Mutating a helical minibinder against a Chlamydiia RNA-binding protein

The target was an RNA-binding protein from Chlamydiia, possibly a single domain of it.

Target sequence: MDLCIGSLPKELNHAELKKLVETHAQVLNAKIICQEGVSRGFGFITVSDDDAQLVIHRLHGQMLGENKLCVKKAHSKRNLPRQVYISKKWREKALEKV

Starting binder sequence: PAEEIVRLIRAGDYADAAEKAAAAIMDGSLAREDDLPDVEMEAFRHFENTPEGTLKQDMLYFIISITRNAIQDIIDNS

Predicted structure:
């Protein structure tokens, strides 16, 4: 399962990211998005499906220096369905009347 | 922050948009129900038009993933 990870310190390299996650689960793959050789502070991590929730639980919201890490599930790029957003205004209005 | 992030996506500044979106989700400034869908929809629109296997598509994919998850978290907590 792929996870997306953001708010990384831009000086954090590939090996350091892998090491950070490996304290919790085996890392199958890790990728930091770089432009012109410079980390942009986000990327993707591949772990087993069984380990994904543990990694999210341990890392999401954790402070790394002044950075509050964002770790979320990533869906398959090949089957990324269009999202339909139901207007919540009717639902909120109904809840206010209950 | 949604308007700024959408502006960055429209300008093609996907890495800056991704960085700001992640930070805004974590500090709570991008938590309103209308703000998150606006960002997700703009990112998805660009994702559909970006060639597979490109760095730009990966950046948009990141934005889509974190915004969809944040929307789901709001739904689950309401």
């Amino acid at each position: 399962m792929d996870l997306c990870i953001g708010s990384l310190p831009k000086e954090l390299n590939h090996a350091e990211l892998k090491k950070l996650v490996e304290t919790h689960a085996q890392v199958l793959n890790a990728k930091i998005i770089c432009q012109e050789g410079v980390s942009r502070g986000f990327g993707f991590i591949t772990v087993s499906d069984d380990d994904a929730q543990l990694v999210i639980h341990r890392l999401h919201g954790q402070m790394l220096g002044e950075n509050k890490l964002c770790v979320k599930k990533a869906h398959s790029k090949r089957n990324l369905p269009r999202q339909v957003y139901i207007s919540k205004k009717w639902r909120e209005k109904a809840l206010e009347k209950v | 922050p949604a308007e700024e992030i959408v502006r960055l996506i429209r300008a093609g500044d996907y890495a800056d948009a991704a960085e700001k979106a992640a930070a805004a989700i974590m500090d709570g400034s991008l938590a309103r129900e209308d703000d998150l869908p606006d960002v997700e929809m703009e990112a998805f629109r660009h994702f559909e038009n970006t060639p597979e296997g490109t760095l730009k598509q990966d950046m948009l994919y990141f934005i889509i993933s974190i915004t969809r998850n944040a929307i789901q978290d709001i739904i689950d907590n309401s």

All structures and effects on binding described here came from computational prediction, not from laboratory measurement.

Owing to A18→F and E19→A in the binder's second helix, the predicted complex weakened greatly, and no reliable binding mode emerged. A18 had rested against target F42, while E19 had formed a salt bridge with target K10. Phenylalanine may have been too large for the space, and alanine could not replace the charge. The starting design remained the current lead.

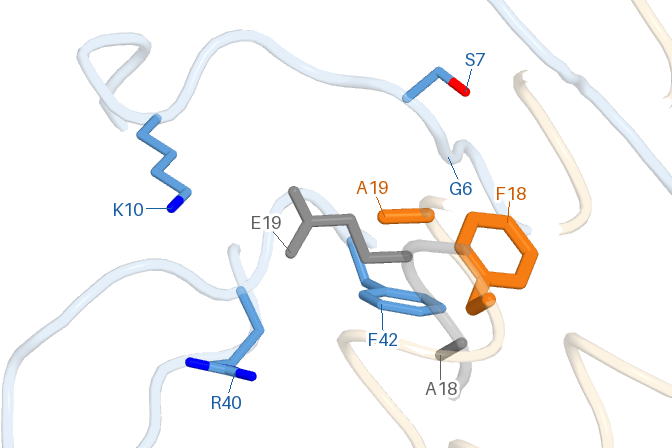
A18→F and E19→A near target K10, R40 and F42, with old side chains gray, new ones orange and target residues blue. Only one of the repeated predictions is pictured each time, with dashes for its possible hydrogen bonds; the text counts only contacts that most of the models share.

The predicted grip of the E33→D, E40→D variant loosened sharply, again leaving no trustworthy pose. In the third helix, E33 had touched target K88, and E40 had touched target Q83 and hydrogen-bonded to Y85. Aspartate keeps the charge but is shorter and less favorable in a helix, and either property could have mattered.

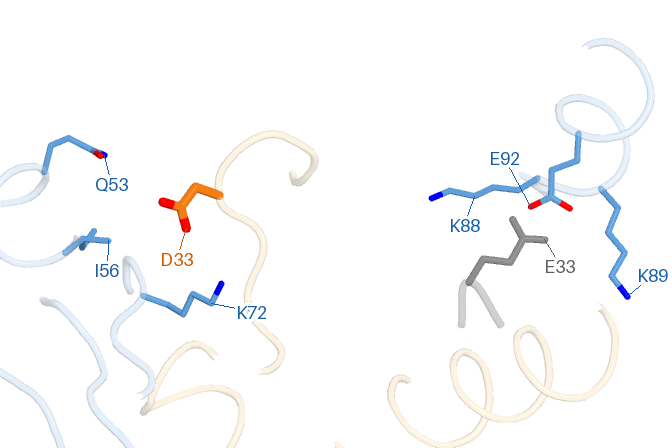
E33→D, overlaid on the earlier design's pose, near target K88, K89 and E92.

With D16→T and F44→Y, the modelled interface was likely equal to that of the current lead. Binder residue 16 exchanged its salt bridge with target R40 for a hydrogen bond. Y44, in the third helix, retained the phenylalanine's contacts with the target's L80, P81 and R82 loop and added hydrogen bonds to its backbone. The pair brought no net benefit and was not kept.

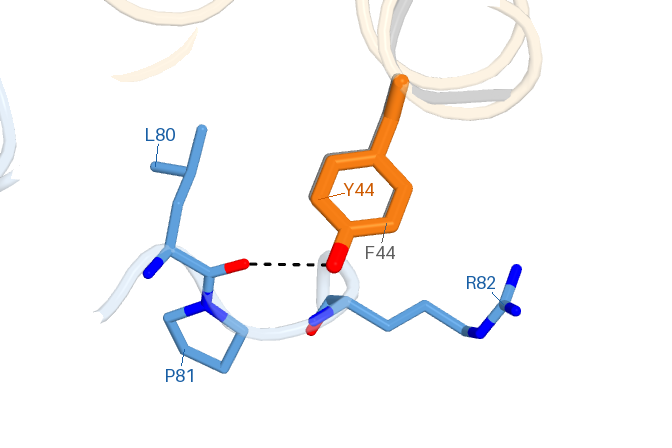
F44→Y beside target L80, P81 and R82.

For F44→I with F62→G, predicted binding was far down, with no dependable pose. Binder F62, in the fourth helix, had covered target C4, I5, G6, F42 and F44 on the β-sheet. Glycine removed that large hydrophobic side chain and tends to destabilize helices, although the simultaneous loss of the binder's ring at 44 prevented assigning blame.

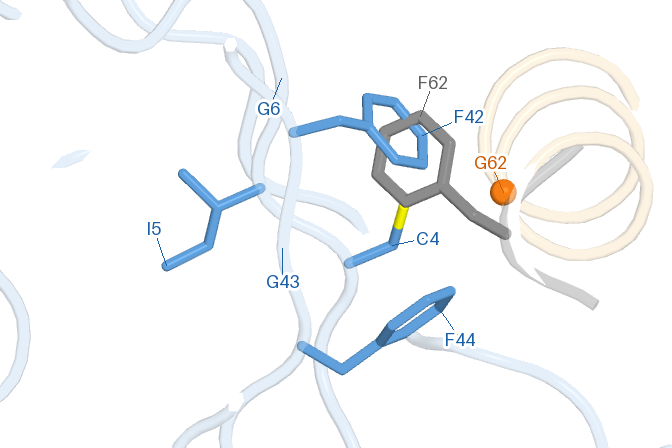
F62→G beside target C4, I5, G6, F42 and F44.

After P37→A and E40→F, the complex was predicted to hold about as before. Both third-helix residues left target Y85: A37 met target R91, and F40 met V84 and S87. Binder D38 also gained a salt bridge with target R91. The new contacts apparently only balanced the old, and the lead was unchanged.

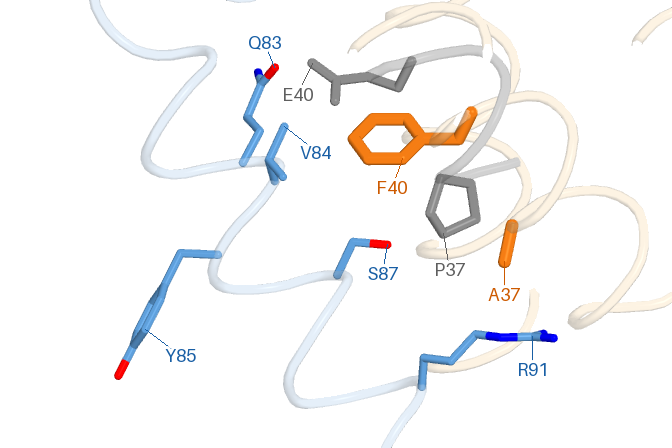
E40→F and P37→A near target V84, Y85, S87 and R91.

The modelled grip of the P37→E, E40→F variant neither tightened nor loosened. F40 again lay against target V84, while E37 hydrogen-bonded to target S87. Alongside F40, then, alanine and glutamate served about equally well at 37, and neither was adopted.

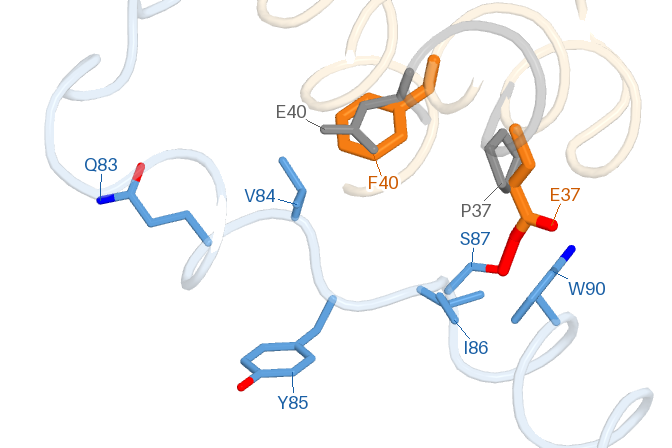
P37→E and E40→F near target V84, Y85 and S87.

R68→W with N69→L gave a predicted interface worse than the current lead's. These fourth-helix residues had hydrogen-bonded to the target backbone, R68 at P81 and N69 at K73. W68 instead lay against target H75, Q83 and I86, and L69 against K72, K73 and H75. The added nonpolar contact seemingly did not repay what was lost, and the variant was discarded.

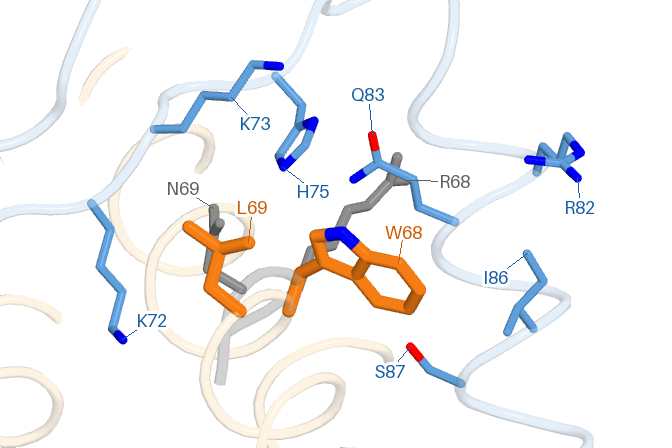
R68→W and N69→L near target K72, K73, H75, Q83 and I86.

For E33→I with F44→V, computed binding was flat. Binder residue 33 moved from target K88 to W90, and V44 exchanged the L80–R82 loop for target V84. A smaller hydrophobic residue at 44 was thus tolerated in this pairing, perhaps because it found another partner. The lead stayed the same.

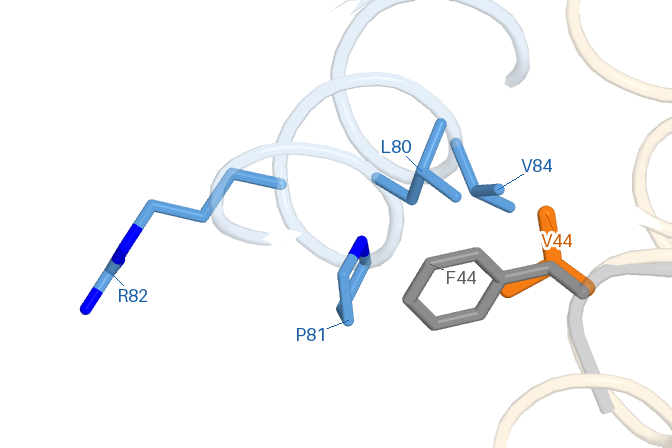
F44→V near target L80, P81, R82 and V84.

With E33→L and E48→K, the predicted complex stayed about as stable as before. L33 also reached target W90. At the end of the third helix, the charge reversal removed the salt bridge between binder E48 and target R82, suggesting that this bridge was dispensable or its loss offset. Neither mutation was retained.

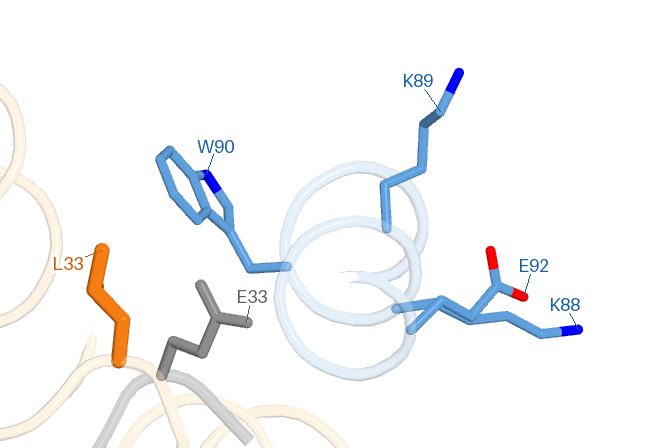
E33→L near target K88, K89 and W90.

The predicted grip of the D34→S, S65→L variant tightened. In the fourth helix, S65 had only grazed the target, whereas leucine settled against target C4 and A74, plausibly filling a hydrophobic gap. In the third helix, D34 had lacked a steady partner and S34 merely brushed target R91. The contacts pointed to L65, though it was not tested alone. This variant became the current lead.

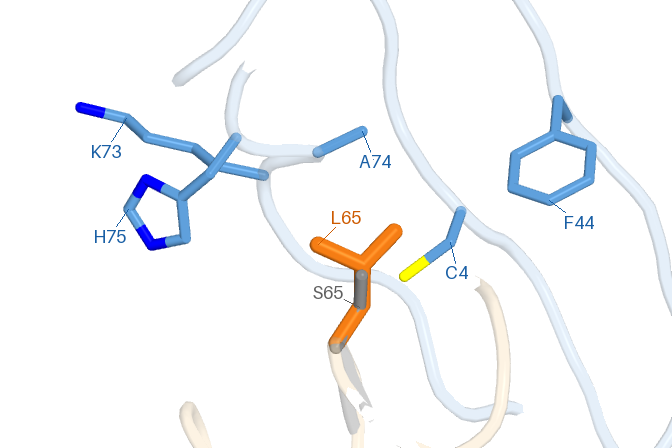
S65→L near target C4, F44, A74 and H75.

With E40→R and F44→N, the modelled interface was likely worse than that of the new lead. Binder R40 touched target P81 and V84 in place of Q83 and Y85. The small, polar N44 scarcely reached the loop that phenylalanine had covered, a plausible cost, and the pair was dropped.

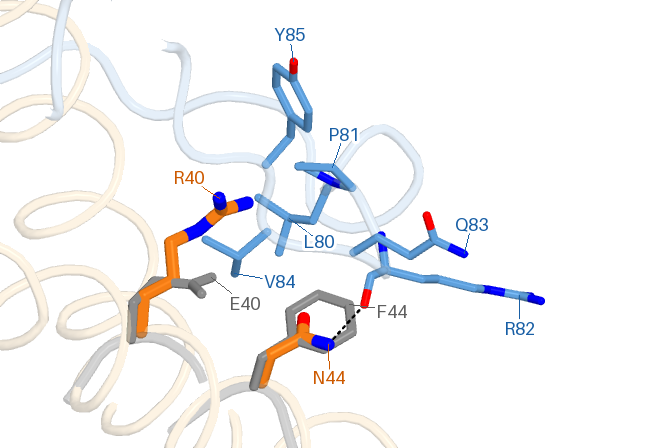
E40→R and F44→N along target residues L80 to Y85.

For E48→M with I64→T, predicted binding was far down, and the binder shifted on the target. E48 had only brushed target R82 in this lead, but I64, in the fourth helix, had rested on target L80. Neither replacement held a steady contact. Because lysine had been tolerated at 48, the smaller, more polar threonine at 64 was the stronger suspect.

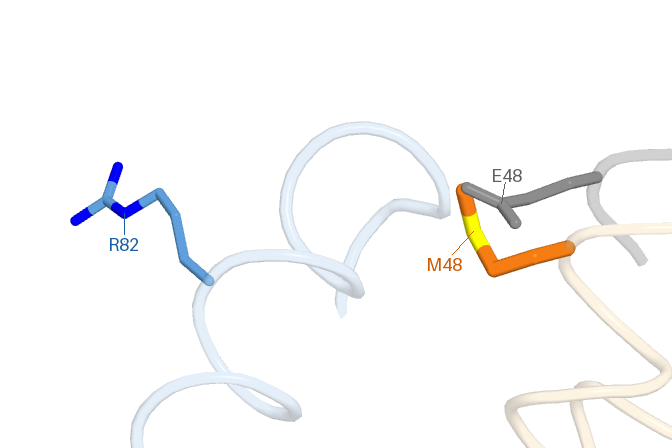
E48→M near target R82.

Owing to A15→N and F44→K, the predicted complex weakened severely and had no credible arrangement. Binder A15, in the second helix, had sat against target R40, where asparagine might have been crowded. Lysine at 44 would have replaced a hydrophobic ring with a positive charge near target R82. Either could have been responsible.

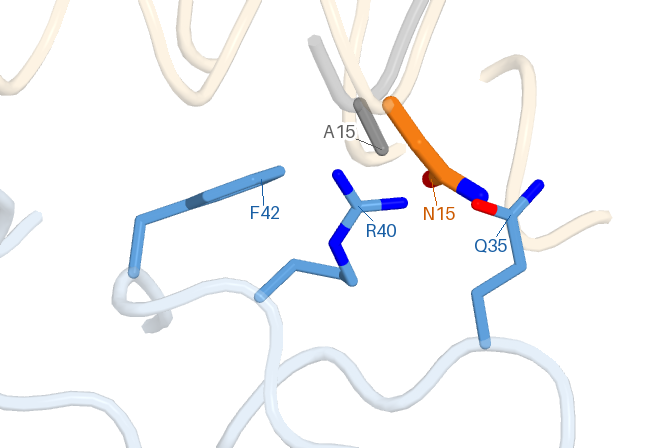
A15→N, overlaid on the earlier design's pose, near target Q35, R40 and F42.

The computed grip of the E40→R, F44→I variant loosened greatly, and its pose was unresolved. It differed from the earlier E40→R variant only in having isoleucine rather than asparagine at 44, so hydrophobicity alone did not satisfy the site beside target L80, P81 and R82. The contacts did not explain why the similar valine had been tolerated in another background.

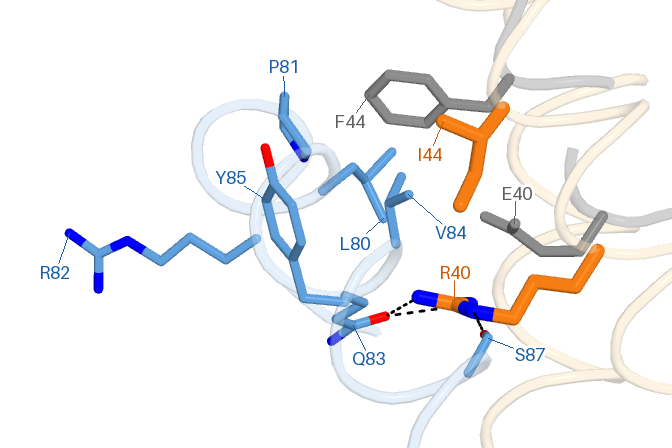
E40→R and F44→I near target L80, P81, R82, V84 and Y85.

F47→Q with L65→F gave a predicted interface far worse than the current lead's, with no reliable docking. Binder F47, in the third helix, had lain against target K77 and L80, and glutamine offered less nonpolar surface. Phenylalanine at 65 may also have overfilled the space that leucine occupied by target C4 and A74.

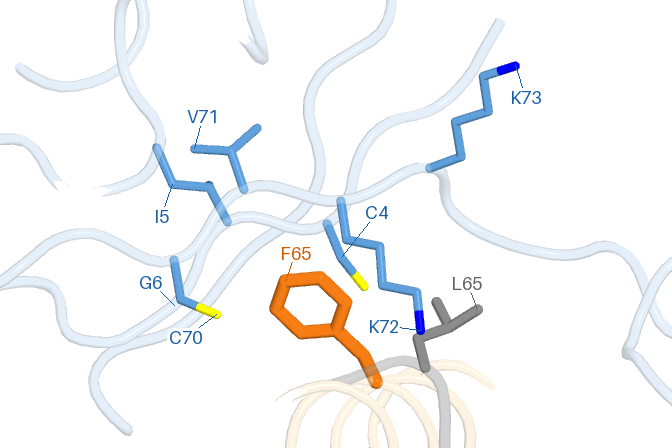
L65→F near target C4, C70, K72 and K73.

For A22→G with N69→F, modelled binding was sharply down. Residue 22 just grazed target S7 before and after, though glycine may have weakened the second helix. F69 touched target K72 and K73 but lost the backbone hydrogen bond, and binder D73 lost its salt bridge to target K72. Both variants lacking N69 had fared worse, consistent with a need for its amide.

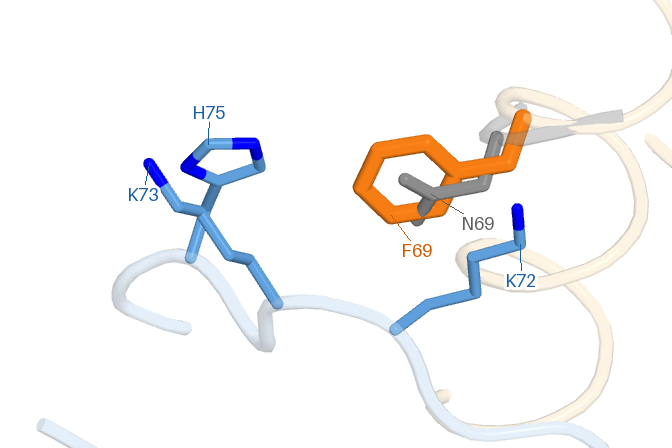
N69→F near target K72, K73 and H75.

Owing to A23→L and F44→A, the complex was predicted to weaken greatly. In the second helix, L23 made no more than alanine's slight contact with target S7. A44 had no steady target contact, and binder R68 and I71 lost their contacts with target L80 and Y85. Alanine was probably too short to support the loop.

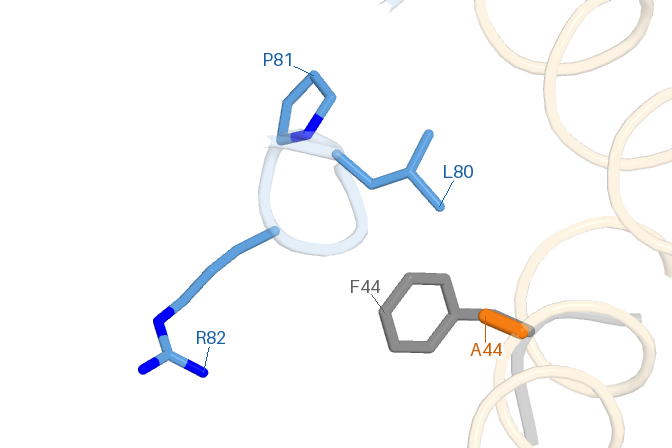
F44→A near target L80, P81 and R82.

The predicted grip of the P37→E, R68→L variant tightened. Binder residue 37 exchanged contacts with target Y85 and W90 for a salt bridge to R91. L68 stayed against target Q83 while giving up the hydrogen bond to P81, which was therefore not essential. Removing a positive charge near this basic stretch of the target may have helped, although the mutations were not separated. This variant became the current lead.

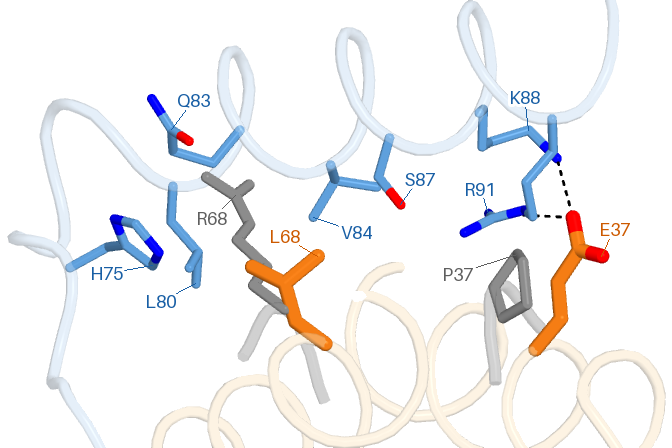
R68→L and P37→E near target L80, Q83, V84 and R91.

With E40→R and Q72→I, the modelled interface was likely better than that of the current lead. Binder R40 hydrogen-bonded to the backbone of target P81 and R82 and touched V84. In the fourth helix, Q72 had lacked a steady partner, but isoleucine reached target W90. The salt bridges from binder positions 37 and 40 to target R91 disappeared, while binder F44 regained target L80 and R82. Both earlier variants with E40→R had lacked F44, so arginine may have needed that neighbor, or I72 may have supplied the gain. Both mutations were kept.

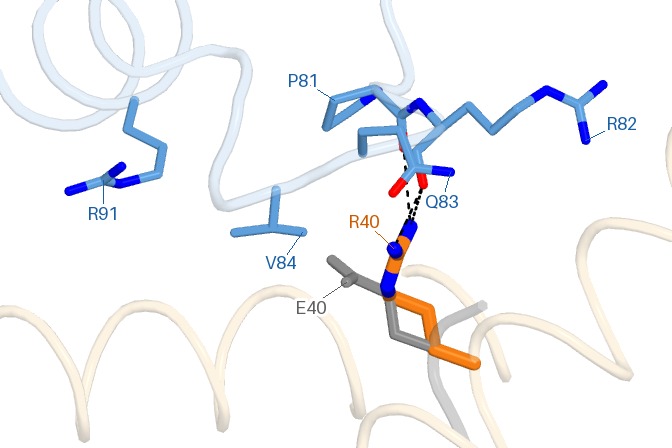
E40→R near target P81, R82, V84 and R91.

This last variant was the best overall, with a confidently modelled interface and far better predicted binding than the start. It carried D34→S, P37→E, E40→R, S65→L, R68→L and Q72→I.

Final binder sequence: PAEEIVRLIRAGDYADAAEKAAAAIMDGSLARESDLEDVRMEAFRHFENTPEGTLKQDMLYFIILITLNAIIDIIDNS

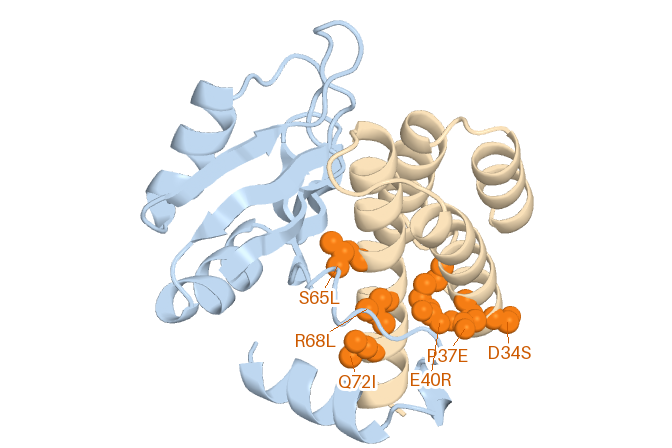
The final complex, with the target pale blue, the binder pale orange and side chains differing from the start as orange spheres.

The predictions favored hydrophobic coverage of two target surfaces. On the sheet and its adjoining loop, binder F62 covered target C4, I5, G6 and F42, supported by M26, M59, Y61 and a medium-sized leucine at 65. Around target L80 and P81, the favored set was an aromatic residue at binder position 44 together with F47 and I64. Aliphatic residues at binder positions 68 and 72 extended this coverage to target W90.

Polar contacts framed these patches. Binder D16, E19, D58 and D73 paired with the target's basic side chains, while binder R40 and N69 hydrogen-bonded to its backbone. Binder positions 33 and 37 accepted several chemistries. Although mutations were always tested in pairs, the predictions argued against glycine in the binder's helices, against alanine, asparagine, lysine or isoleucine at 44, against replacing N69 with a hydrophobic residue, and against added bulk at close-fitting positions such as 15 and 18.